# Tuning a helical minibinder against a YceI family protein

Target, a YceI family protein from Lutimonas: MKNFIKKSVYATFLLFTMVVVAQEQYEAATASSKVNWKGSKPTGEHYGKVALKDGHFKVANGMIVGGEFNIDMNSIVVEDLPQDDKYNAKLVNHLKSDDFFGAATYPLAHFNVTSTEKKGDQTLIKGDLKIKEKTHSISFLADVSVSDKNLYLKTETFTIDRSKWDIKYKSQSFFSDLGDKFISDDIELSVVVEANK

Starting binder, 85 residues: MTEEERQRFQQRLQDIKSDYRRQRAALRQRRAEALRRLRARRGGGGDDEDERDLMAEFDEMEDEIFDEYQERMKKFEADIAAAQQ

The predicted pose of the binder on its target:
Amino acid sequence: MKNFIKKSVYATFLLFTMVVVAQEQYEAATASSKVNWKGSKPTGEHYGKVALKDGHFKVANGMIVGGEFNIDMNSIVVEDLPQDDKYNAKLVNHLKSDDFFGAATYPLAHFNVTSTEKKGDQTLIKGDLKIKEKTHSISFLADVSVSDKNLYLKTETFTIDRSKWDIKYKSQSFFSDLGDKFISDDIELSVVVEANK
Amino acid sequence: MTEEERQRFQQRLQDIKSDYRRQRAALRQRRAEALRRLRARRGGGGDDEDERDLMAEFDEMEDEIFDEYQERMKKFEADIAAAQQ
């Protein structure tokens, strides 16, 4: 009796663990996806875009269950200044420099989805963001629409603290004598991803 | 590291910070004077484009003094690390 019950429990457990949840992969359409950024200081703000290089979501039962994305750090553009303004090019070059993102050394940032949770009509997405040499967990709310062929994701505006990635230029976290000449450690982000099977 | 070495490093840190504060204060005074002179031209008003150009020029000078301060702090931190080996 003891050995029969033990064998029955093992067989039942093995059958239960053989339930496979089908996952489908939706590839990011990089031309129609966008990452908006905004940085600020006491005297104003700058904003623009950075492009995805590639990425995908994994979906099971109509829910995002995973995903990985590469962000092309050399694609940074500034939009608050006219494209023919010499200060547009200066700001783009400065953001790519070792003062900020070091895009020559670190051409890709990386985001890996670690968990998702329904929050009413929205999805709370948590994941690991690598910029330069550091990885930190971030979370944000998004509107997600999944169909048989397409996935559309649009985030709420959220912030990251650049000092966690050792981006120190005029940061109050690293310099105490800046007065009103600091650049905020908060970078505001909003993301739209269109993805297809 | 000896107590004398520690005191010399502490003084060097304060000198780096005080030099930066003085440079910023001096630049702020130069900016205010330059704006007053620009606005005084032609009966008390400057062109908005001229003011934006002047402000951008002073913002570049501000970045230059910060860049020097950052380099001095990097050298200071490297020298402390070397003295602790």

The site consists mostly of target loops, with some helix. Binder helix 1 faces target Asp177, Leu178 and Lys181. Helix 2 runs past target Tyr87 and Lys90, then sets its Phe66 against target Tyr169, Lys170, Phe175 and Leu178. Below, residues belong to the binder unless marked as the target's.

All structures and binding effects here are computed, not measured.

## 1. A56S/D63N/E71D

The A56S/D63N/E71D variant is predicted to be a stronger binder than the starting design. Asn63 trades a salt bridge with target Lys170 for a hydrogen bond, and adds packing and a backbone hydrogen bond with target Tyr169. Ser56 keeps alanine's contact with target Tyr87, while position 71 stays off the interface. A neutral amide may suit this aromatic patch, though no swap is tested alone. All three carry forward.

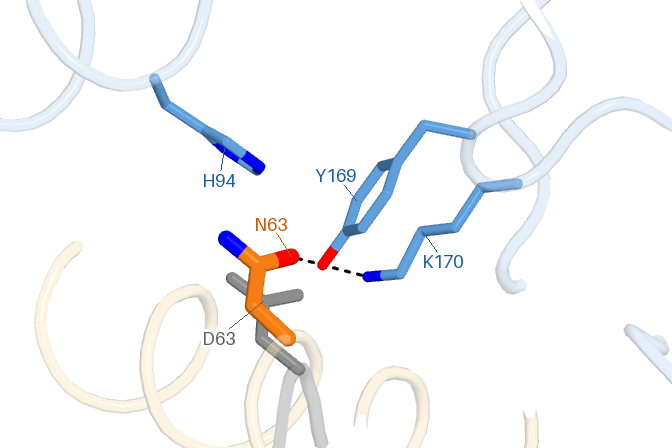
D63N near target His94, Tyr169 and Lys170, with the old side chain gray, the new one orange and target residues blue. Here and below, any dashes link polar atoms that lie close in one sampled model; the text goes by what most predictions agree on, which may be fewer bonds.

## 2. S18A

According to the prediction, S18A binds no differently from the running best. Neither side chain makes lasting contact with the target from this spot on helix 1, so Ser18 stays.

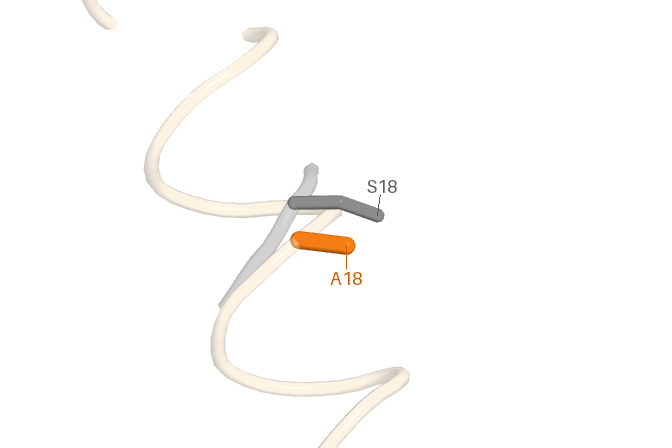
S18A, with no target residue near enough to draw.

## 3. Q70R

In this model, Q70R appears to leave the binder better at binding the target. Arginine keeps glutamine's packing on target Phe175 and adds a salt bridge to target Asp99, while Tyr69 gains a hydrogen bond to target Asp177. A long side chain with a positive tip plausibly serves both the ring and the acid. Arg70 is kept.

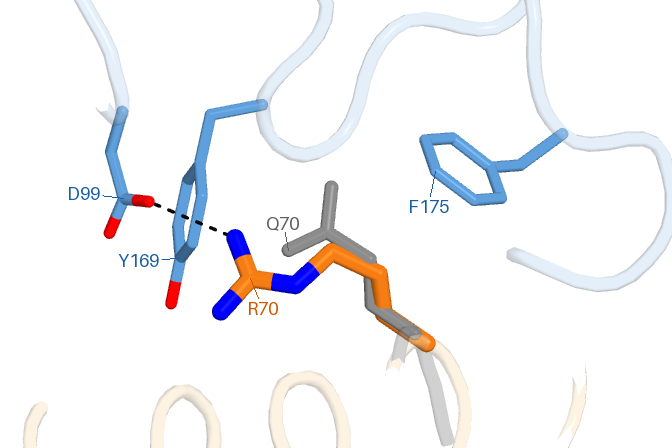
Q70R beside target Asp99, Tyr169 and Phe175.

## 4. K17N/E60L/M73Y

K17N/E60L/M73Y is predicted to be neither a gain nor a loss against the running best. Positions 17 and 60 give up salt bridges to target Asp177 and Lys90. In exchange, Leu60 adds packing on target Tyr87, and Tyr73 reaches target Phe175. These changes may cancel, and the variant is dropped.

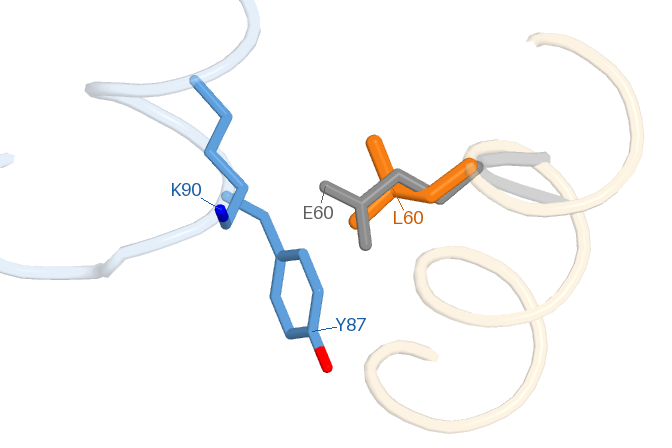
E60L with target Tyr87 and Lys90.

## 5. K17N/R28D/D53I

The K17N/R28D/D53I variant, set against the running best, is a stronger binder in the model. Arg28 pairs with target Asp180 but sits near the like charge of target Lys181. Aspartate reverses that, bridging to the lysine and crowding the acid. Ile53 removes a negative charge near target Asp85, while Asn17 loses the bridge to target Asp177. Better charge matching is a possible explanation, but the credit can't be divided. This becomes the running best.

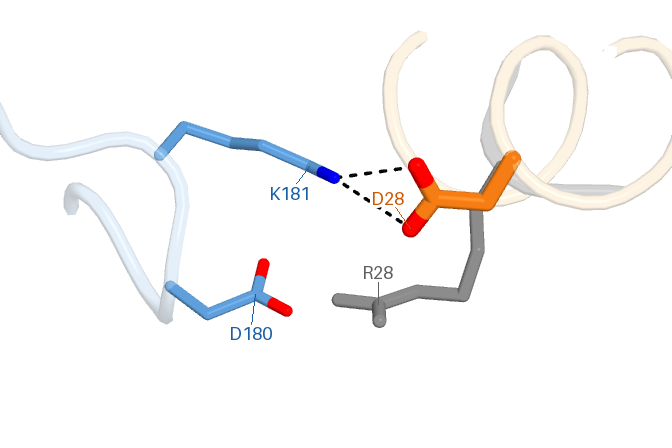
R28D next to target Asp180 and Lys181.

## 6. R21E/E62R/N63L

R21E/E62R/N63L is predicted to bind far worse than the running best, and the model cannot place it reliably. The swaps reverse the charges that pair with target Asp177 and Lys181, and remove the amide that hydrogen-bonds to target Lys170. Repulsion is a reasonable guess. Nothing is kept.

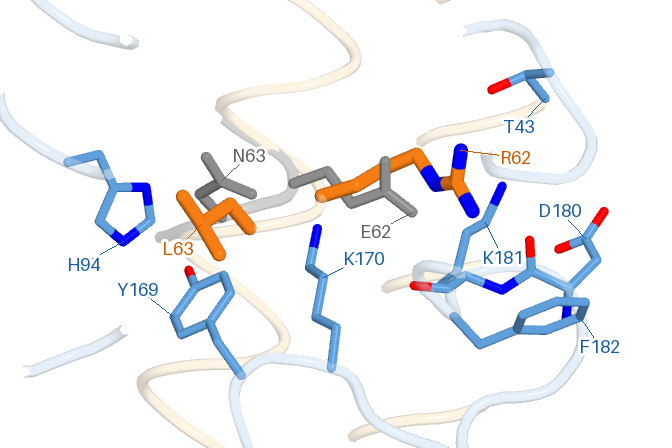
N63L and E62R laid onto the earlier pose, near target Tyr169, Lys170, Asp180 and Lys181.

## 7. S56Y/D59E/I80V

S56Y/D59E/I80V appears to leave modelled binding no better or worse. Tyr56 reaches beyond target Tyr87 to target His46, Leu81 and Asp80. Glu59 preserves the bridge to target Lys41 and hydrogen-bonds to target His46, while position 80 remains out of contact. Arg52 loses its packing on target Pro82, which may offset the additions. The running best stands.

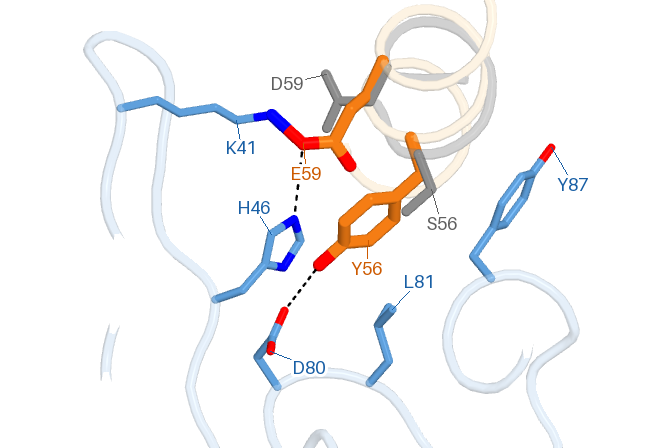
S56Y and D59E among target Lys41, His46, Asp80, Leu81 and Tyr87.

## 8. R24I/I53E/S56Y

In terms of predicted binding, R24I/I53E/S56Y is level with the running best. Ile24 still touches target Lys181 but loses arginine's salt bridge to target Asp177 and its hydrogen bonds to the loop backbone. Glu53 pairs with target Lys86 at the price of nearing target Asp85, and Tyr56 again packs more widely than serine. Gains on helix 2 could be masking a loss on helix 1. None of the swaps is kept.

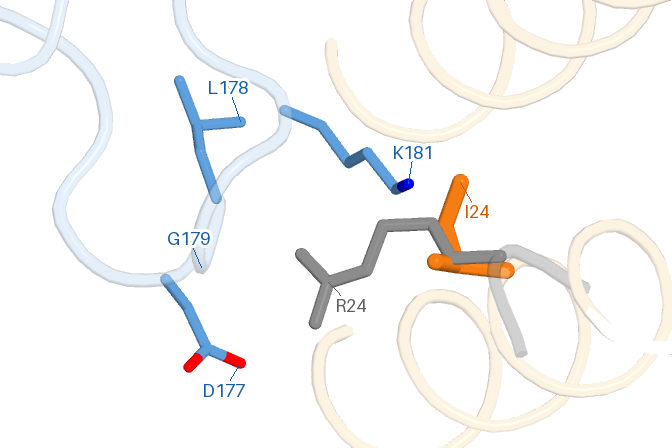
R24I against target Asp177, Leu178, Gly179 and Lys181.

## 9. D28M/S56D/D59E

The D28M/S56D/D59E variant is expected to be a far weaker binder than the running best. Met28 replaces the salt bridge to target Lys181 with packing alone, and Asp56 puts a negative charge near target Asp85. Glu59 still pairs with target Lys41, so the other two swaps are likelier suspects. The variant is discarded.

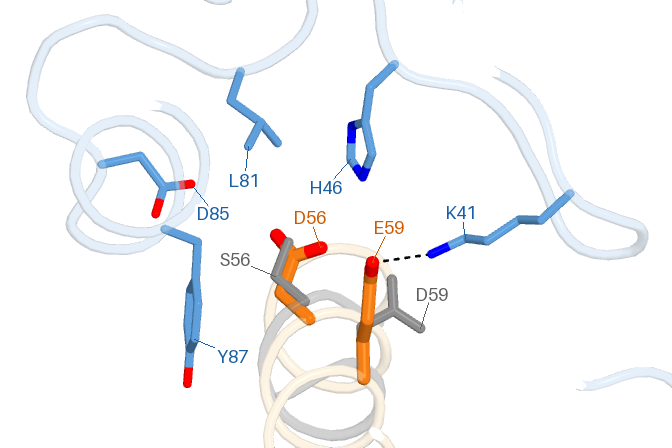
S56D and D59E with target Lys41, His46, Leu81, Asp85 and Tyr87.

## 10. S56M/E57Y/E62H

According to the prediction, S56M/E57Y/E62H binds far worse than the running best, with no dependable binding position. Both Ser56 and Glu57, which rest on target Tyr87, become bulkier, and position 62 loses the acid that pairs with target Lys181. That loss is shared with variant 6, which suggests Glu62 matters without proving it. The running best stays.

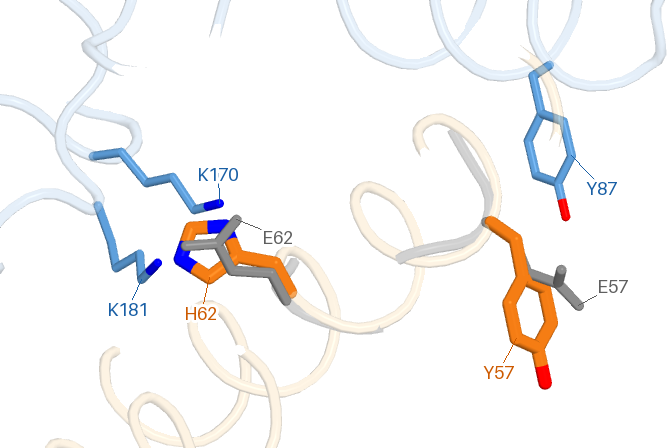
E62H and E57Y laid onto the earlier pose, with target Tyr87, Lys170 and Lys181.

## 11. R24M/D67W/R70Q

In this model, R24M/D67W/R70Q leaves the binder worse at binding the target. Met24 cannot reproduce arginine's polar contacts with target Asp177 and Leu178, and Gln70 gives up the bridge to target Asp99. Trp67 adds packing on target His94 and a hydrogen bond to target Asp99, apparently too little to compensate. The drop fits the benefit of Arg70 in variant 3, and both arginines stay.

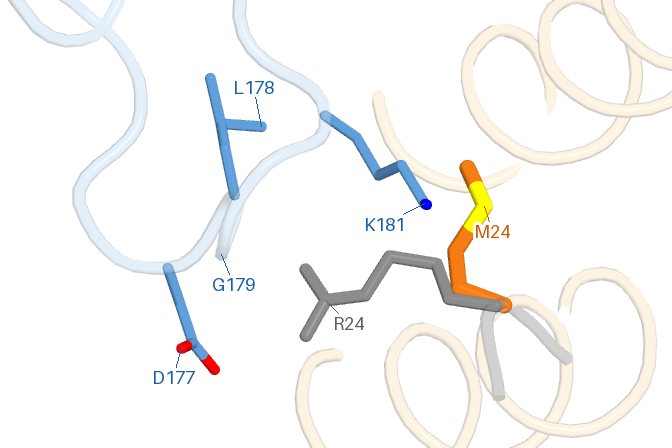
R24M facing target Asp177, Leu178, Gly179 and Lys181.

## 12. R21D/D59A/E60R

R21D/D59A/E60R is a large predicted step backward from the running best, and its placement on the target is uncertain. Arg21 and Asp59 normally bridge to target Asp177 and Lys41, while Glu60 only grazes target Tyr87 and Lys90. As in variant 6, an acid at position 21 would probably repel its former partner. The swaps are dropped.

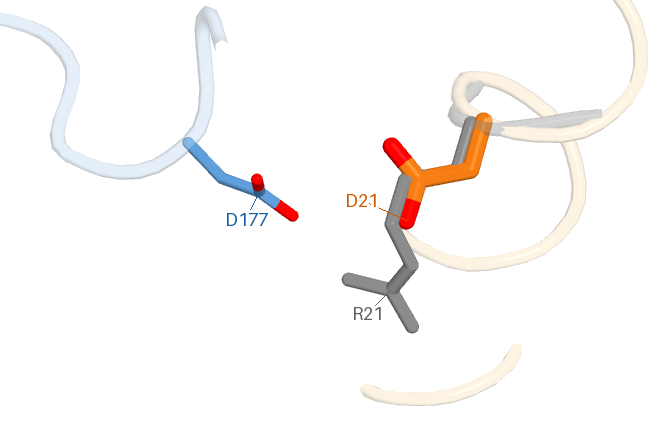
R21D laid onto the earlier pose, beside target Asp177.

## 13. E60L

The E60L variant, set against the running best, is an equivalent binder in the model. Leucine packs on target Tyr87 and Lys90, which glutamate only brushes, and Ile53 and Glu57 pick up contacts too. The contacts don't explain why this brings no gain. Glu60 stays.

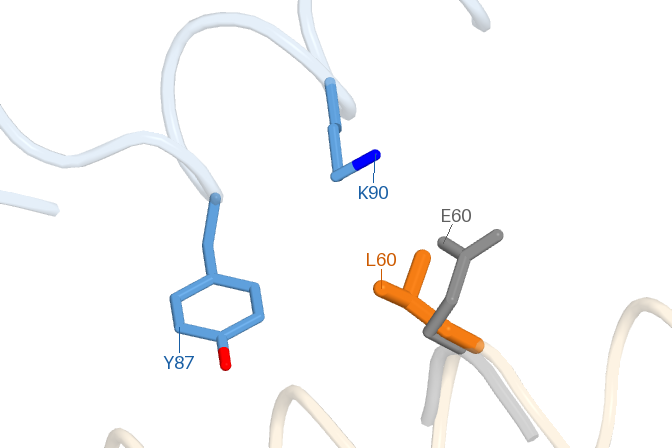
E60L alongside target Tyr87 and Lys90.

## 14. D28N/S56F/E57F

D28N/S56F/E57F is predicted to bind worse than the running best. Asn28 offers target Lys181 a hydrogen bond in place of a salt bridge. Phe56 packs much as tyrosine does, again with Arg52 losing target Pro82, and Phe57 makes less contact with target Tyr87 than glutamate. The lost charge pair may contribute. Nothing carries forward.

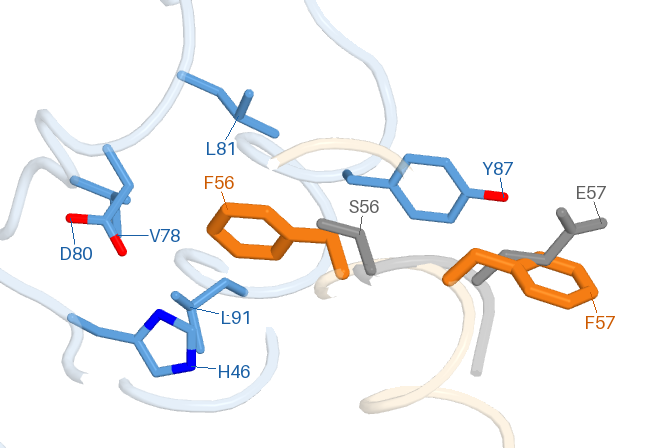
S56F and E57F near target His46, Leu81 and Tyr87.

## 15. Q11R

Q11R appears to leave predicted binding unchanged. Neither residue engages the target from this early part of helix 1, so the added charge has no steady partner there. Gln11 remains.

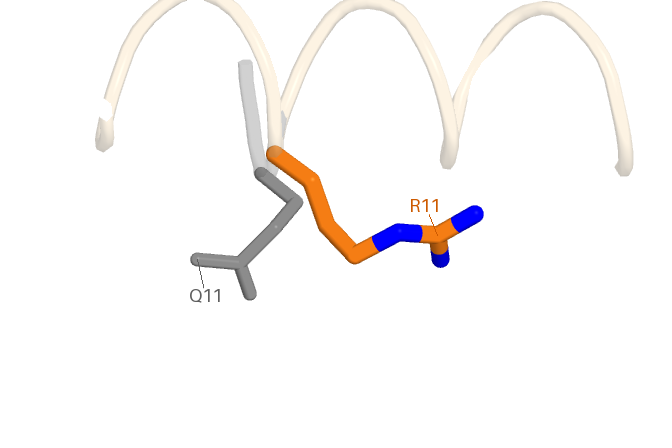
Q11R, with no target residue within drawing range.

## 16. D28P/S56M/D59H

In terms of modelled binding, D28P/S56M/D59H is a large step backward from the running best. Pro28 loses contact with target Lys181 and may distort helix 1, since proline lacks a backbone NH. His59 only skims target Lys41, so another salt bridge goes, and Met56 reaches nothing beyond target Tyr87. The variant is set aside.

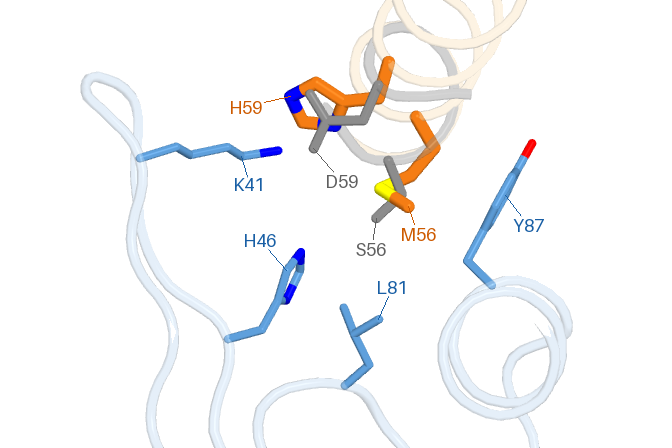
S56M and D59H with target Lys41, His46, Leu81 and Tyr87.

## What this target wants

The best design overall is variant 5, carrying K17N/R28D/D53I/A56S/D63N/Q70R/E71D. It is predicted to bind far better than the start, with a confidently modelled interface.

Final sequence: MTEEERQRFQQRLQDINSDYRRQRAALDQRRAEALRRLRARRGGGGDDEDERILMSEFDEMENEIFDEYRDRMKKFEADIAAAQQ

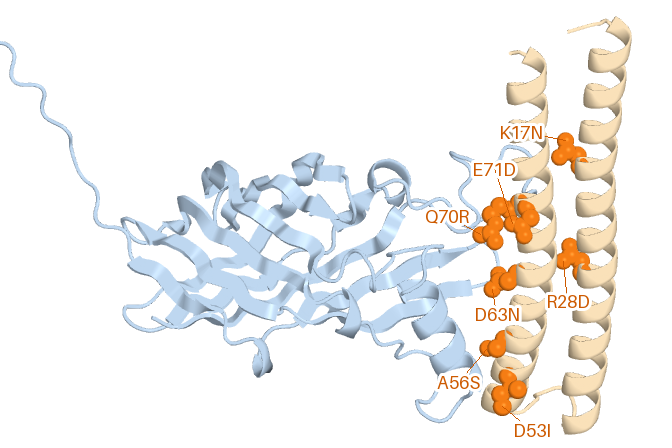
The final complex, with the target pale blue, the binder pale orange and side chains changed from the start as orange spheres.

The predictions favor a small aromatic core surrounded by matched charges. Phe66, never swapped, packs into the target's Tyr169, Lys170, Phe175 and Leu178 patch, with a neutral amide at 63 beside it. Arginine at 70 has the clearest support, reaching both target Asp99 and Phe175.

On evidence from combined swaps, the predictions also favor arginine at 21 for target Asp177, acids at 28 and 62 for target Lys181, and an acid at 59 for target Lys41. Arg24 grips the target's loop backbone, though one variant replaces it at no net cost.

Extra packing around target Tyr87 brings no predicted gain, so serine suffices at 56. The combinations to avoid are those that reverse charges at 21 or 62, strip the acids from 28 or 59, put an acid at 56 or place proline in helix 1.